# Reshaping an antibody against a Bordetella FxLYD domain

The surface covered by the antibody lay along the target's N-terminal strand and the loop that follows it, with neighbouring strands contributing hydrophobic side chains. The target was an FxLYD domain-containing protein from Bordetella pertussis, possibly a single domain of it, and the binder was an antibody Fv.

Target sequence: MTGSLSNQGAKRIGRAWVVFALYDSQGREIGRVKEQSIGPIAPGEIWQIRSTTPQPFERFSAIEIKAE

Starting antibody: VH: QVQLQESGPGLVKPSETLSLTCTVSGGSVSSGNSDWGWIRQPPGKGLEWIGSIFYSGSADYNPSLKSRVTISVDTSKNQFSLKMNSMTAADTAVYYCARGRLVFYQNDEPYDPDDGIYWGQGTLVTVSS VL: QSALTQPPSVSGAPGQRVAISCTGSSAIIGPGSGVHWYQQLPRTAPKLLIYGNSHRASGVPDRFSGSQSGTSASLVITGLQPEDEADYFCQSSDSSTDAVVFGTGTKVTVL

Backbone model:
């Protein structure tokens, strides 16, 4: 899974989490993967996410995004 | 859709404290992917960021204003607020509240379809004796 | 310092292309930064046009586009329309202070 998480706010984010849901060819959810930022994300900063899983899947979506 | 509305006095005397409230509807100030901010614009001039807050109470402030600004959140009322001490004529401006957020992109497409209104309509605050 | 510089004004005839630059130090615009662009019609709140350098906000026509390269960002309006006459502001943050910084603003005039 690849994508970008952008801090479109004005607060410095100490840590961020993204939960990806994985789907098969029939649209069923078959797994979840959680990614956590290594360091803080400043206002306007973009975190490039490269997430890997051994589980085969057809599609993914970001279903939860949190910051502290 | 999330909507923001500023409320508070339009006239403040010099040296007094400005108190403004932003009411959030169609969403929650407790959202873990949003921050809540205040921006001002003196008449005919540019925009100045005042500060922003997470629902946790963690706030960041413009360094030039930090000594006299406090932002707070009230999750029970779904509101956040600005207090600014020691007002002067130079503080006359339109004050906006705004929502910022974390946005995820896939293939340069934003995943989150809710990218609605980020700013309130603003409220003019005049500092005059 | 901490300023984002925009031209004070640009103009174009209907149907033409105009470009607005937004230039700052490497602490304000650089790799990993996300520049926003706002349109402000007279006596109204700013409206988000572009976020994260190049993503159009909901309902924004595709004749608006944004980009970032080096220490500069650009907003381009193609097919200029009379309703595009407004003030335009960029926004970024200063990585040294984490403060949000707005550009100086550009008035677009449609001739």
């Amino acid at each position: 899974m690849t994508g970008s998480l952008s801090n479109q706010g004005a607060k410095r984010i100490g840590r961020a989490w993204v939960v990806f849901a994985l789907y098969d060819s029939q649209g069923r959810e078959i797994g979840r993967v959680k990614e956590q930022s290594i360091g803080p994300i400043a206002p306007g900063e973009i975190w490039q996410i490269r997430s890997t899983t051994p589980q085969p899947f057809e599609r993914f979506s970001a279903i939860e995004i949190k910051a502290e | 859709q999330v909507q923001l509305q500023e409320s508070g006095p339009g006239l403040v005397k010099p040296s007094e404290t400005l108190s403004l409230t932003c009411t959030v509807s169609g969403g929650s100030v407790s959202s873990g992917n949003s921050d809540w901010g205040w921006i001002r614009q003196p008449p005919g001039k540019g925009l100045e960021w005042i500060g922003s807050i997470f629902y946790s109470g963690s706030a960041d402030y413009n360094p030039s204003l930090k000594s006299r600004v406090t932002i707070s959140v009230d999750t029970s009322k779904n509101q956040f607020s600005l207090k600014m001490n020691s007002m002067t004529a130079a503080d006359t401006a339109v004050y906006y509240c705004a929502r910022g957020r974390l946005v995820f992109y896939q293939n340069d497409e934003p995943y989150d379809p809710d990218d609605g209104i980020y700013w309130g309509q603003g409220t003019l605050v005049t500092v005059s004796s | 310092q901490s300023a984002l510089t925009q031209p004070p004004s640009v103009s174009g005839a209907p149907g033409q292309r105009v470009a607005i630059s937004c230039t700052g130090s490497s602490a304000i615009i650089g790799p990993g930064s996300g520049v926003h662009w706002y349109q402000q019609l007279p006596r109204t709140a700013p409206k988000l046009l572009i976020y994260g350098n190049s993503h159009r906000a909901s309902g924004v026509p595709d004749r608006f586009s944004g980009s970032q390269s080096g220490t500069s960002a650009s907003l381009v309006i193609t097919g200029l329309q009379p309703e595009d006459e407004a003030d335009y502001f960029c926004q970024s943050s200063d990585s040294s202070t984490d403060a949000v910084v707005f550009g100086t603003g550009t008035k677009v005039t449609v001739l």

All structures and binding effects here were computed, so however believable, they remain unmeasured predictions. Binder residues are marked HC (heavy chain) or LC (light chain), and unmarked residues belong to the target. Numbering is sequential along each chain.

At the start, CDR-H3 paired backbone to backbone with Ser4, Ser6 and Gln8, while acidic binder side chains met Lys11 and Arg12. Each round modified the running best, initially this design, and was compared with it.

## Round 1: HC aspartate 35 to tryptophan, HC phenylalanine 104 to asparagine

This pair underperformed badly in silico, yielding no reliable pose. HC Asp35 had hydrogen-bonded to the backbone of Ala10 and Lys11, and HC Phe104 had packed against Gly3, Ser4, Phe20, Ile49, Phe60 and Ala62. A polar anchor and a hydrophobic one disappeared together, so either could have been responsible.

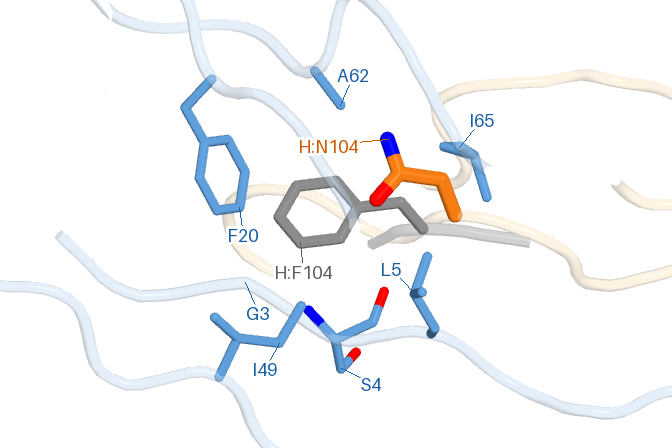
HC phenylalanine 104 to asparagine near Phe20, Ile49 and Ala62, with the old side chain gray, the new one orange and target residues blue. Here and below, any dashes link polar atoms that lie close in one sampled model; the text counts only contacts that most of the models share.

## Round 2: HC asparagine 33 to glycine, HC arginine 101 to isoleucine

The modelled interaction got weaker. HC Gly33 traded packing on Ile65 for a backbone hydrogen bond to it, and HC Ile101 kept the backbone bond to Gln8. Elsewhere, HC Asp60 lost its packing on Lys11 and its bond to the Arg12 backbone, suggesting an indirect cost.

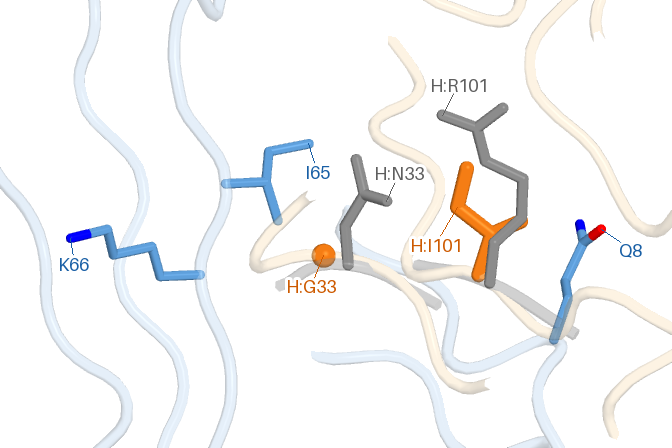
HC asparagine 33 to glycine and HC arginine 101 to isoleucine, with Gln8, Ile65 and Lys66.

## Round 3: HC phenylalanine 104 to asparagine

Alone, this substitution made the modelled interface deteriorate sharply, again without a dependable pose. A small polar amide presumably could not replace an aromatic ring among Phe20, Ile49 and Phe60. This change sufficed to explain round 1, leaving the tryptophan's effect unknown.

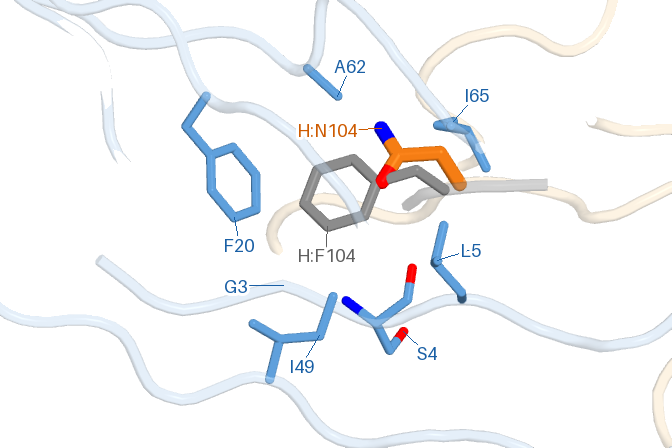
HC phenylalanine 104 to asparagine beside Leu5, Phe20, Ile49 and Ala62.

## Round 4: HC arginine 101 to asparagine, HC leucine 102 to tryptophan

The variant underperformed in silico. HC Asn101 preserved the backbone bond to Gln8. HC Trp102 retained the leucine's packing on Leu5, Asn7, Ile13 and Ala67 and added a hydrogen bond to Asn7, but lost Ile65. The large ring may have shifted the binder, since HC Gly32 released Ala67, although neither substitution was tested alone.

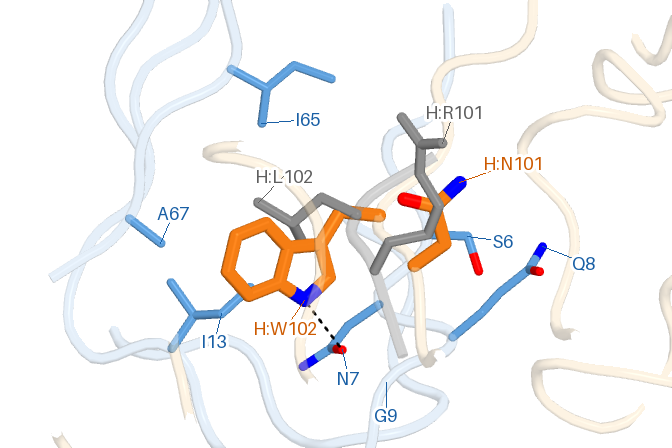
HC arginine 101 to asparagine and HC leucine 102 to tryptophan, with Asn7, Gln8, Ile13 and Ile65.

## Round 5: HC glycine 100 to histidine

Here the modelled interaction became much weaker. The glycine had only grazed Gln8 and Gly9. The histidine packed on Gly9, but HC Ser52 lost Ala10 and HC Asp60 lost its bond to the Arg12 backbone. There was probably too little room for a ring against this loop.

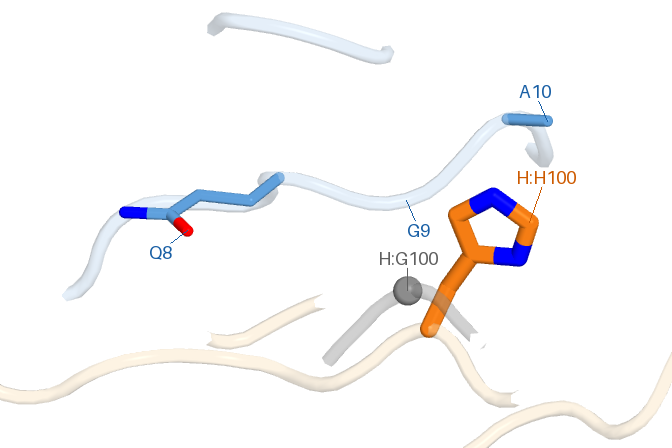
HC glycine 100 to histidine beside Gln8, Gly9 and Ala10.

## Round 6: LC tyrosine 51 to glutamine, LC aspartate 98 to serine

In silico, performance was essentially unchanged, and the starting design remained the running best. LC Gln51 packed on Gln8 as the tyrosine had. LC Ser98 still touched Arg12 but gave up the salt bridge and the contact with Pro43, which LC Val100 picked up. The salt bridge therefore seemed dispensable in this combination.

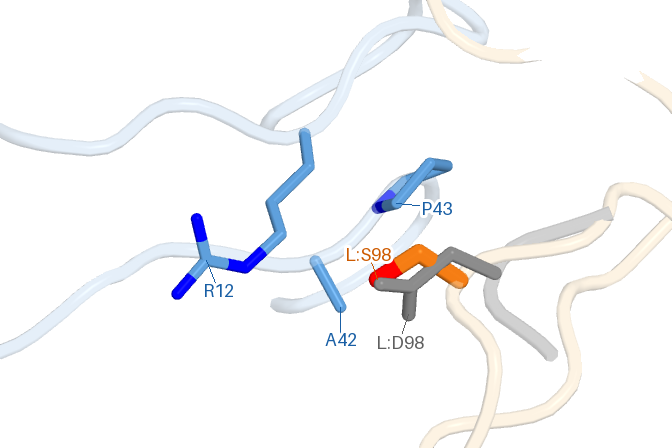
LC aspartate 98 to serine near Arg12, Ala42 and Pro43.

## Round 7: HC tyrosine 105 to proline

The modelled interface deteriorated severely. The tyrosine had paired with the Ser4 backbone, packed on Ser4 and Ser6, and hydrogen-bonded to Gln8, whereas proline merely brushed Ser4. Lacking both a backbone NH and an aromatic ring, proline was likely a poor partner for this strand, even though HC Gln106 gained a bond to Ser4.

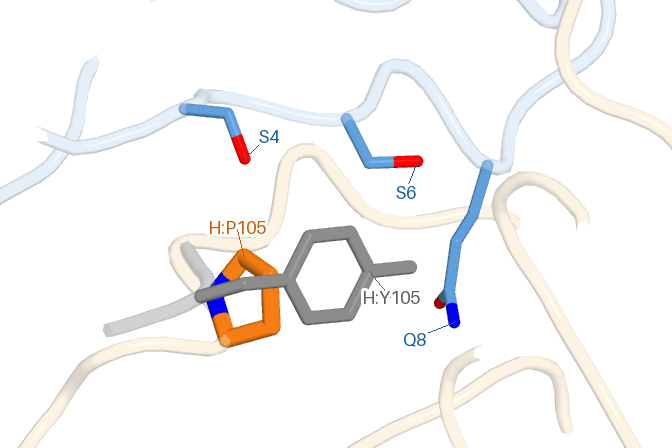
HC tyrosine 105 to proline with Ser4, Ser6 and Gln8.

## Round 8: HC valine 103 to serine, HC phenylalanine 104 to valine

Together these gave a weaker modelled interaction. HC Ser103 kept the backbone bond to Ser6 but stopped packing on Gln8. HC Val104 touched Leu5, Val18, Ala62 and Ile65 without reaching Phe20, Ile49 or Phe60. Unlike asparagine, valine still allowed a pose, suggesting that hydrophobicity helped here but that size mattered too.

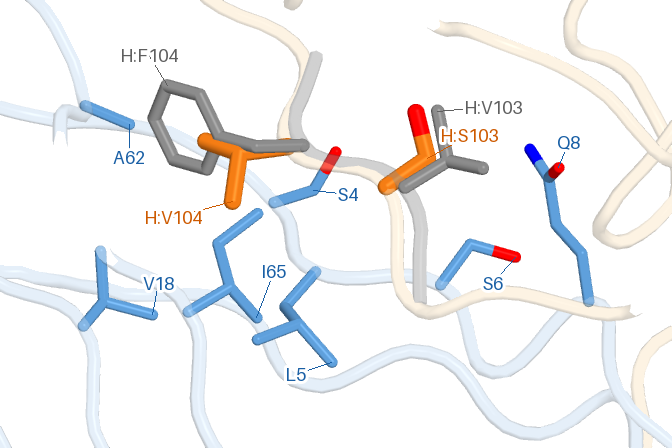
HC valine 103 to serine and HC phenylalanine 104 to valine, with Leu5, Ser6, Gln8 and Val18.

## Round 9: HC glycine 32 to isoleucine

This variant outperformed the start in silico and became the running best. The isoleucine kept the glycine's backbone bond to Ala67 and added packing on Glu64 and Lys66, whose side chains have nonpolar stems. HC Phe54 also gained Ala67. The extra packing apparently outweighed the loss of the bond between HC Tyr105 and Gln8.

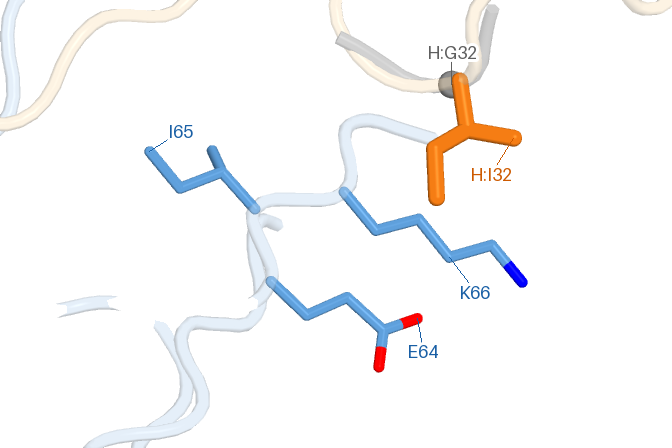
HC glycine 32 to isoleucine beside Glu64, Ile65 and Lys66.

## Round 10: HC leucine 102 to valine

With valine, the modelled interface deteriorated. It still packed on Leu5, Ile13 and Ile65 but no longer reached Ala67. Taken with the tryptophan in round 4, this suggested a hydrophobic site sized for leucine.

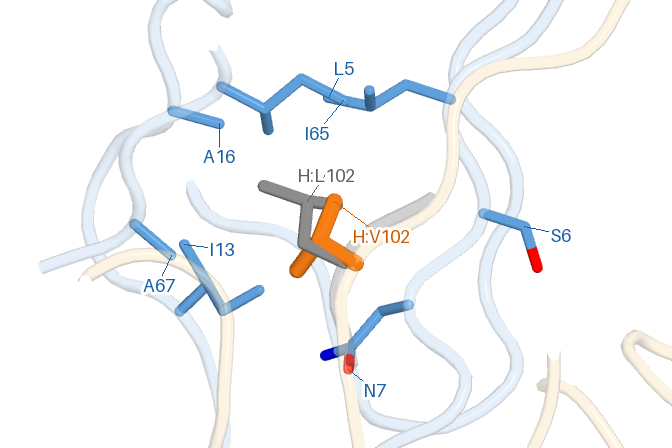
HC leucine 102 to valine among Leu5, Ile13, Ile65 and Ala67.

## Round 11: HC aspartate 35 to leucine, LC glycine 32 to lysine

The design fell far short of the running best in silico and had no trustworthy pose. Leucine could not reproduce the aspartate's hydrogen bonds to the Ala10 and Lys11 backbone, a plausible cause. However, the lysine added bulk and charge where glycine had only skimmed Glu45, and may have contributed.

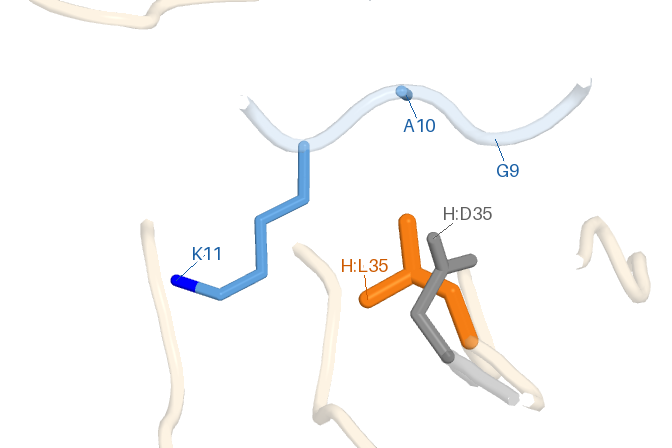
HC aspartate 35 to leucine beside Gly9, Ala10 and Lys11.

## Round 12: HC aspartate 115 to phenylalanine, LC glycine 32 to alanine

The modelled interaction held about steady, and neither substitution was kept. Before and after, HC position 115 made only glancing contact with Gln8, as did LC position 32 with Glu45. Both apparently lay too far out for these changes to matter.

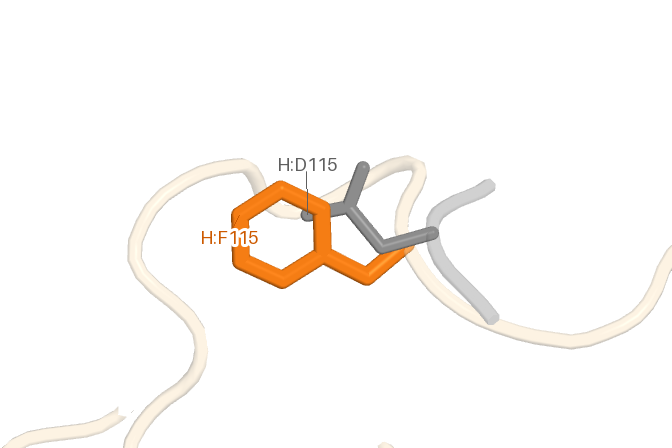
HC aspartate 115 to phenylalanine, with no target residue close enough to draw.

## Round 13: HC serine 52 to tyrosine, HC aspartate 115 to serine

The modelled interface improved, and both substitutions were carried forward. HC Tyr52 packed on Ala10 and Lys11 as serine had, perhaps covering them more fully, while HC Ser115 remained marginal to Gln8. CDR-H1 also rearranged: HC Ile32 released Lys66 and Ala67, and HC Asn33 bonded to the Ile65 and Ala67 backbone. The gain could not be assigned to either substitution.

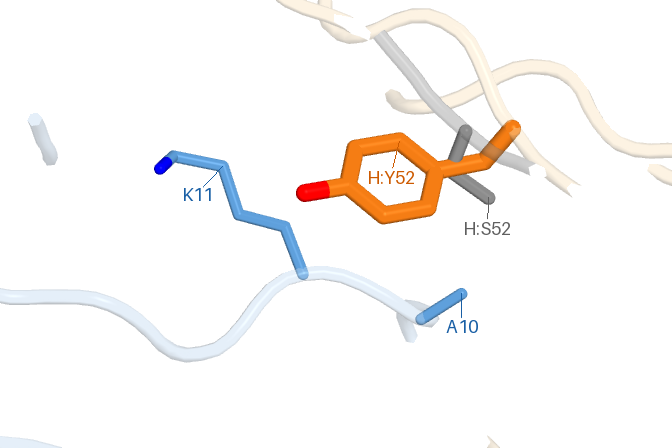
HC serine 52 to tyrosine against Ala10 and Lys11.

## Round 14: HC tyrosine 52 to arginine, LC serine 93 to arginine

A far weaker modelled interaction followed, with no credible pose. The tyrosine had rested on Ala10 and Lys11, and the serine on Pro43. Long cationic side chains near a loop carrying Lys11 and Arg12 could have caused repulsion, crowding or both.

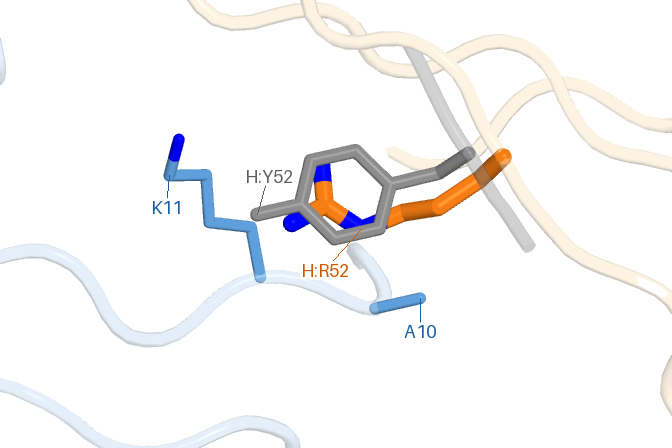
HC tyrosine 52 to arginine near Ala10 and Lys11.

## Round 15: HC isoleucine 32 to tyrosine, LC glycine 52 to methionine

This pair roughly matched the running best in silico and was not adopted. Both old residues had been only lightly engaged. HC Tyr32 packed on Lys66 and restored the backbone bond to Ala67, while LC Met52 packed on Gln8, Gly44 and Ile46. HC Asn33 lost Lys66 and Ala67, so the gains may partly have been exchanges.

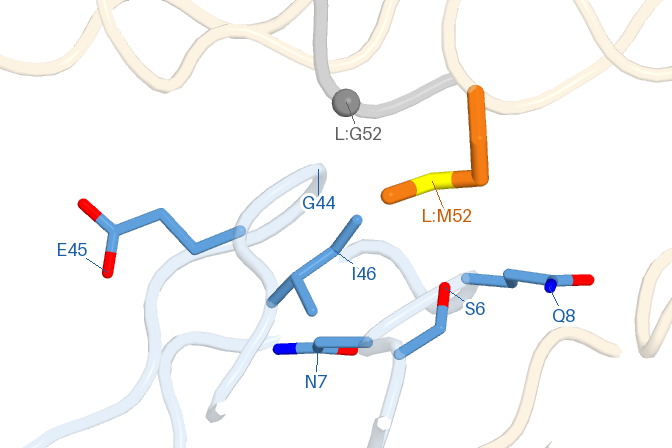
LC glycine 52 to methionine near Gln8, Gly44 and Ile46.

## Round 16: HC tyrosine 105 to aspartate

The variant underperformed heavily in silico, and no pose could be assigned with confidence. The tyrosine had bonded to Ser4 and Gln8 and packed on Ser6. Aspartate, unlike proline, has a backbone NH, so the two results together suggested that the tyrosine side chain itself mattered.

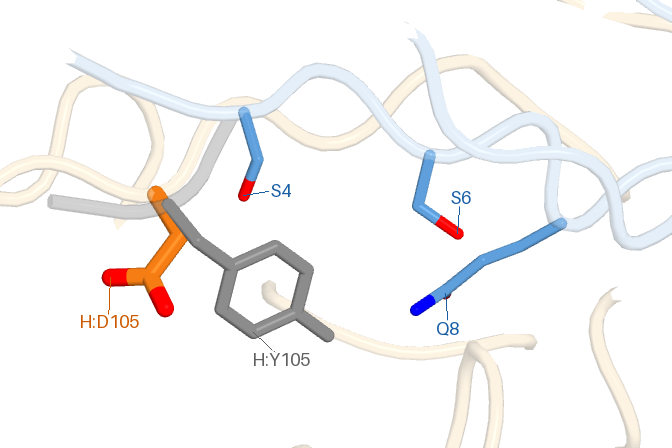
HC tyrosine 105 to aspartate with Ser4, Ser6 and Gln8.

## Round 17: HC glycine 116 to arginine

The modelled interface deteriorated markedly. The glycine's backbone had hydrogen-bonded to Gln8, whereas arginine made no lasting target contact. Glycine permits backbone angles that other residues resist, and the loop may have needed that freedom.

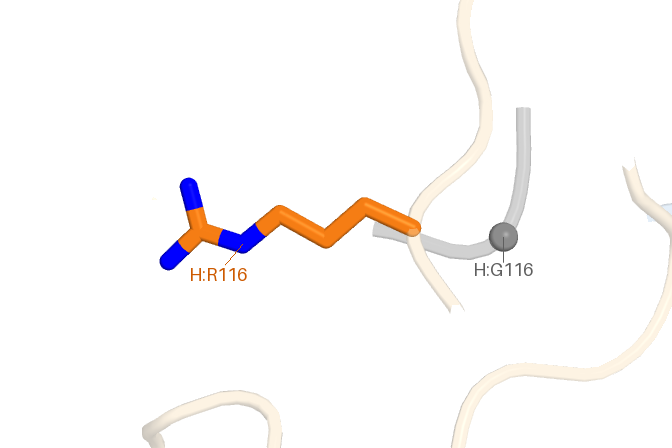
HC glycine 116 to arginine, with the old binder laid onto the new pose and no target residue close enough to draw.

## Round 18: HC tyrosine 55 to glutamate, HC tyrosine 111 to glutamate

The modelled interaction got stronger, and the pair was kept. HC Tyr55 had scarcely reached Lys66 and Ala67, and its replacement made no steady contact. HC Glu111 preserved the packing on Ser61 and Ala62 and the bond to the Ala62 backbone. HC Phe104 regained Phe60, while HC Asn33 and HC Asp35 lost some contacts. These shifts did not clearly explain the improvement.

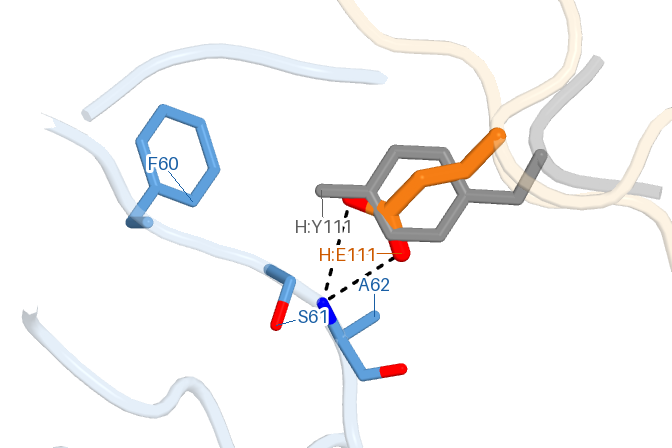
HC tyrosine 111 to glutamate beside Phe60, Ser61 and Ala62.

## The resulting design

The round 18 design was the best overall, far outperforming the start in silico, with a confidently predicted interface. It carried HC Ile32, HC Tyr52, HC Glu55, HC Glu111 and HC Ser115, and an unchanged light chain.

Final antibody: VH: QVQLQESGPGLVKPSETLSLTCTVSGGSVSSINSDWGWIRQPPGKGLEWIGYIFESGSADYNPSLKSRVTISVDTSKNQFSLKMNSMTAADTAVYYCARGRLVFYQNDEPEDPDSGIYWGQGTLVTVSS VL: QSALTQPPSVSGAPGQRVAISCTGSSAIIGPGSGVHWYQQLPRTAPKLLIYGNSHRASGVPDRFSGSQSGTSASLVITGLQPEDEADYFCQSSDSSTDAVVFGTGTKVTVL

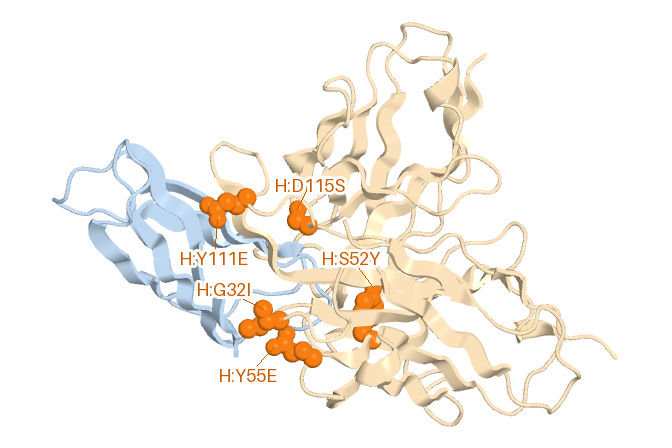
The whole final complex, with the target pale blue, the binder pale orange and side chains that differ from the start as orange spheres.

## What this target wants from a binder

The predictions favored a CDR-H3 paired with the backbone of Ser4, Ser6 and Gln8. Along it, they preferred leucine at HC 102 against Leu5 and Ile13, phenylalanine at HC 104 against Phe20, Ile49 and Phe60, and tyrosine at HC 105 over Ser6 and Gln8. Glycine appeared best left at HC 100 and HC 116.

At the Gly9 to Arg12 loop, the favored design had a hydrogen-bonding aspartate at HC 35 and a tyrosine at HC 52, though neither position was changed alone. The rim was more permissive: isoleucine helped at HC 32 when introduced, and glutamates at HC 55 and HC 111 helped as a pair.

The predictions argued against shrinking the CDR-H3 anchors or making them more polar, putting proline in the paired strand, crowding those glycine positions, and bringing arginines toward the target's basic loop.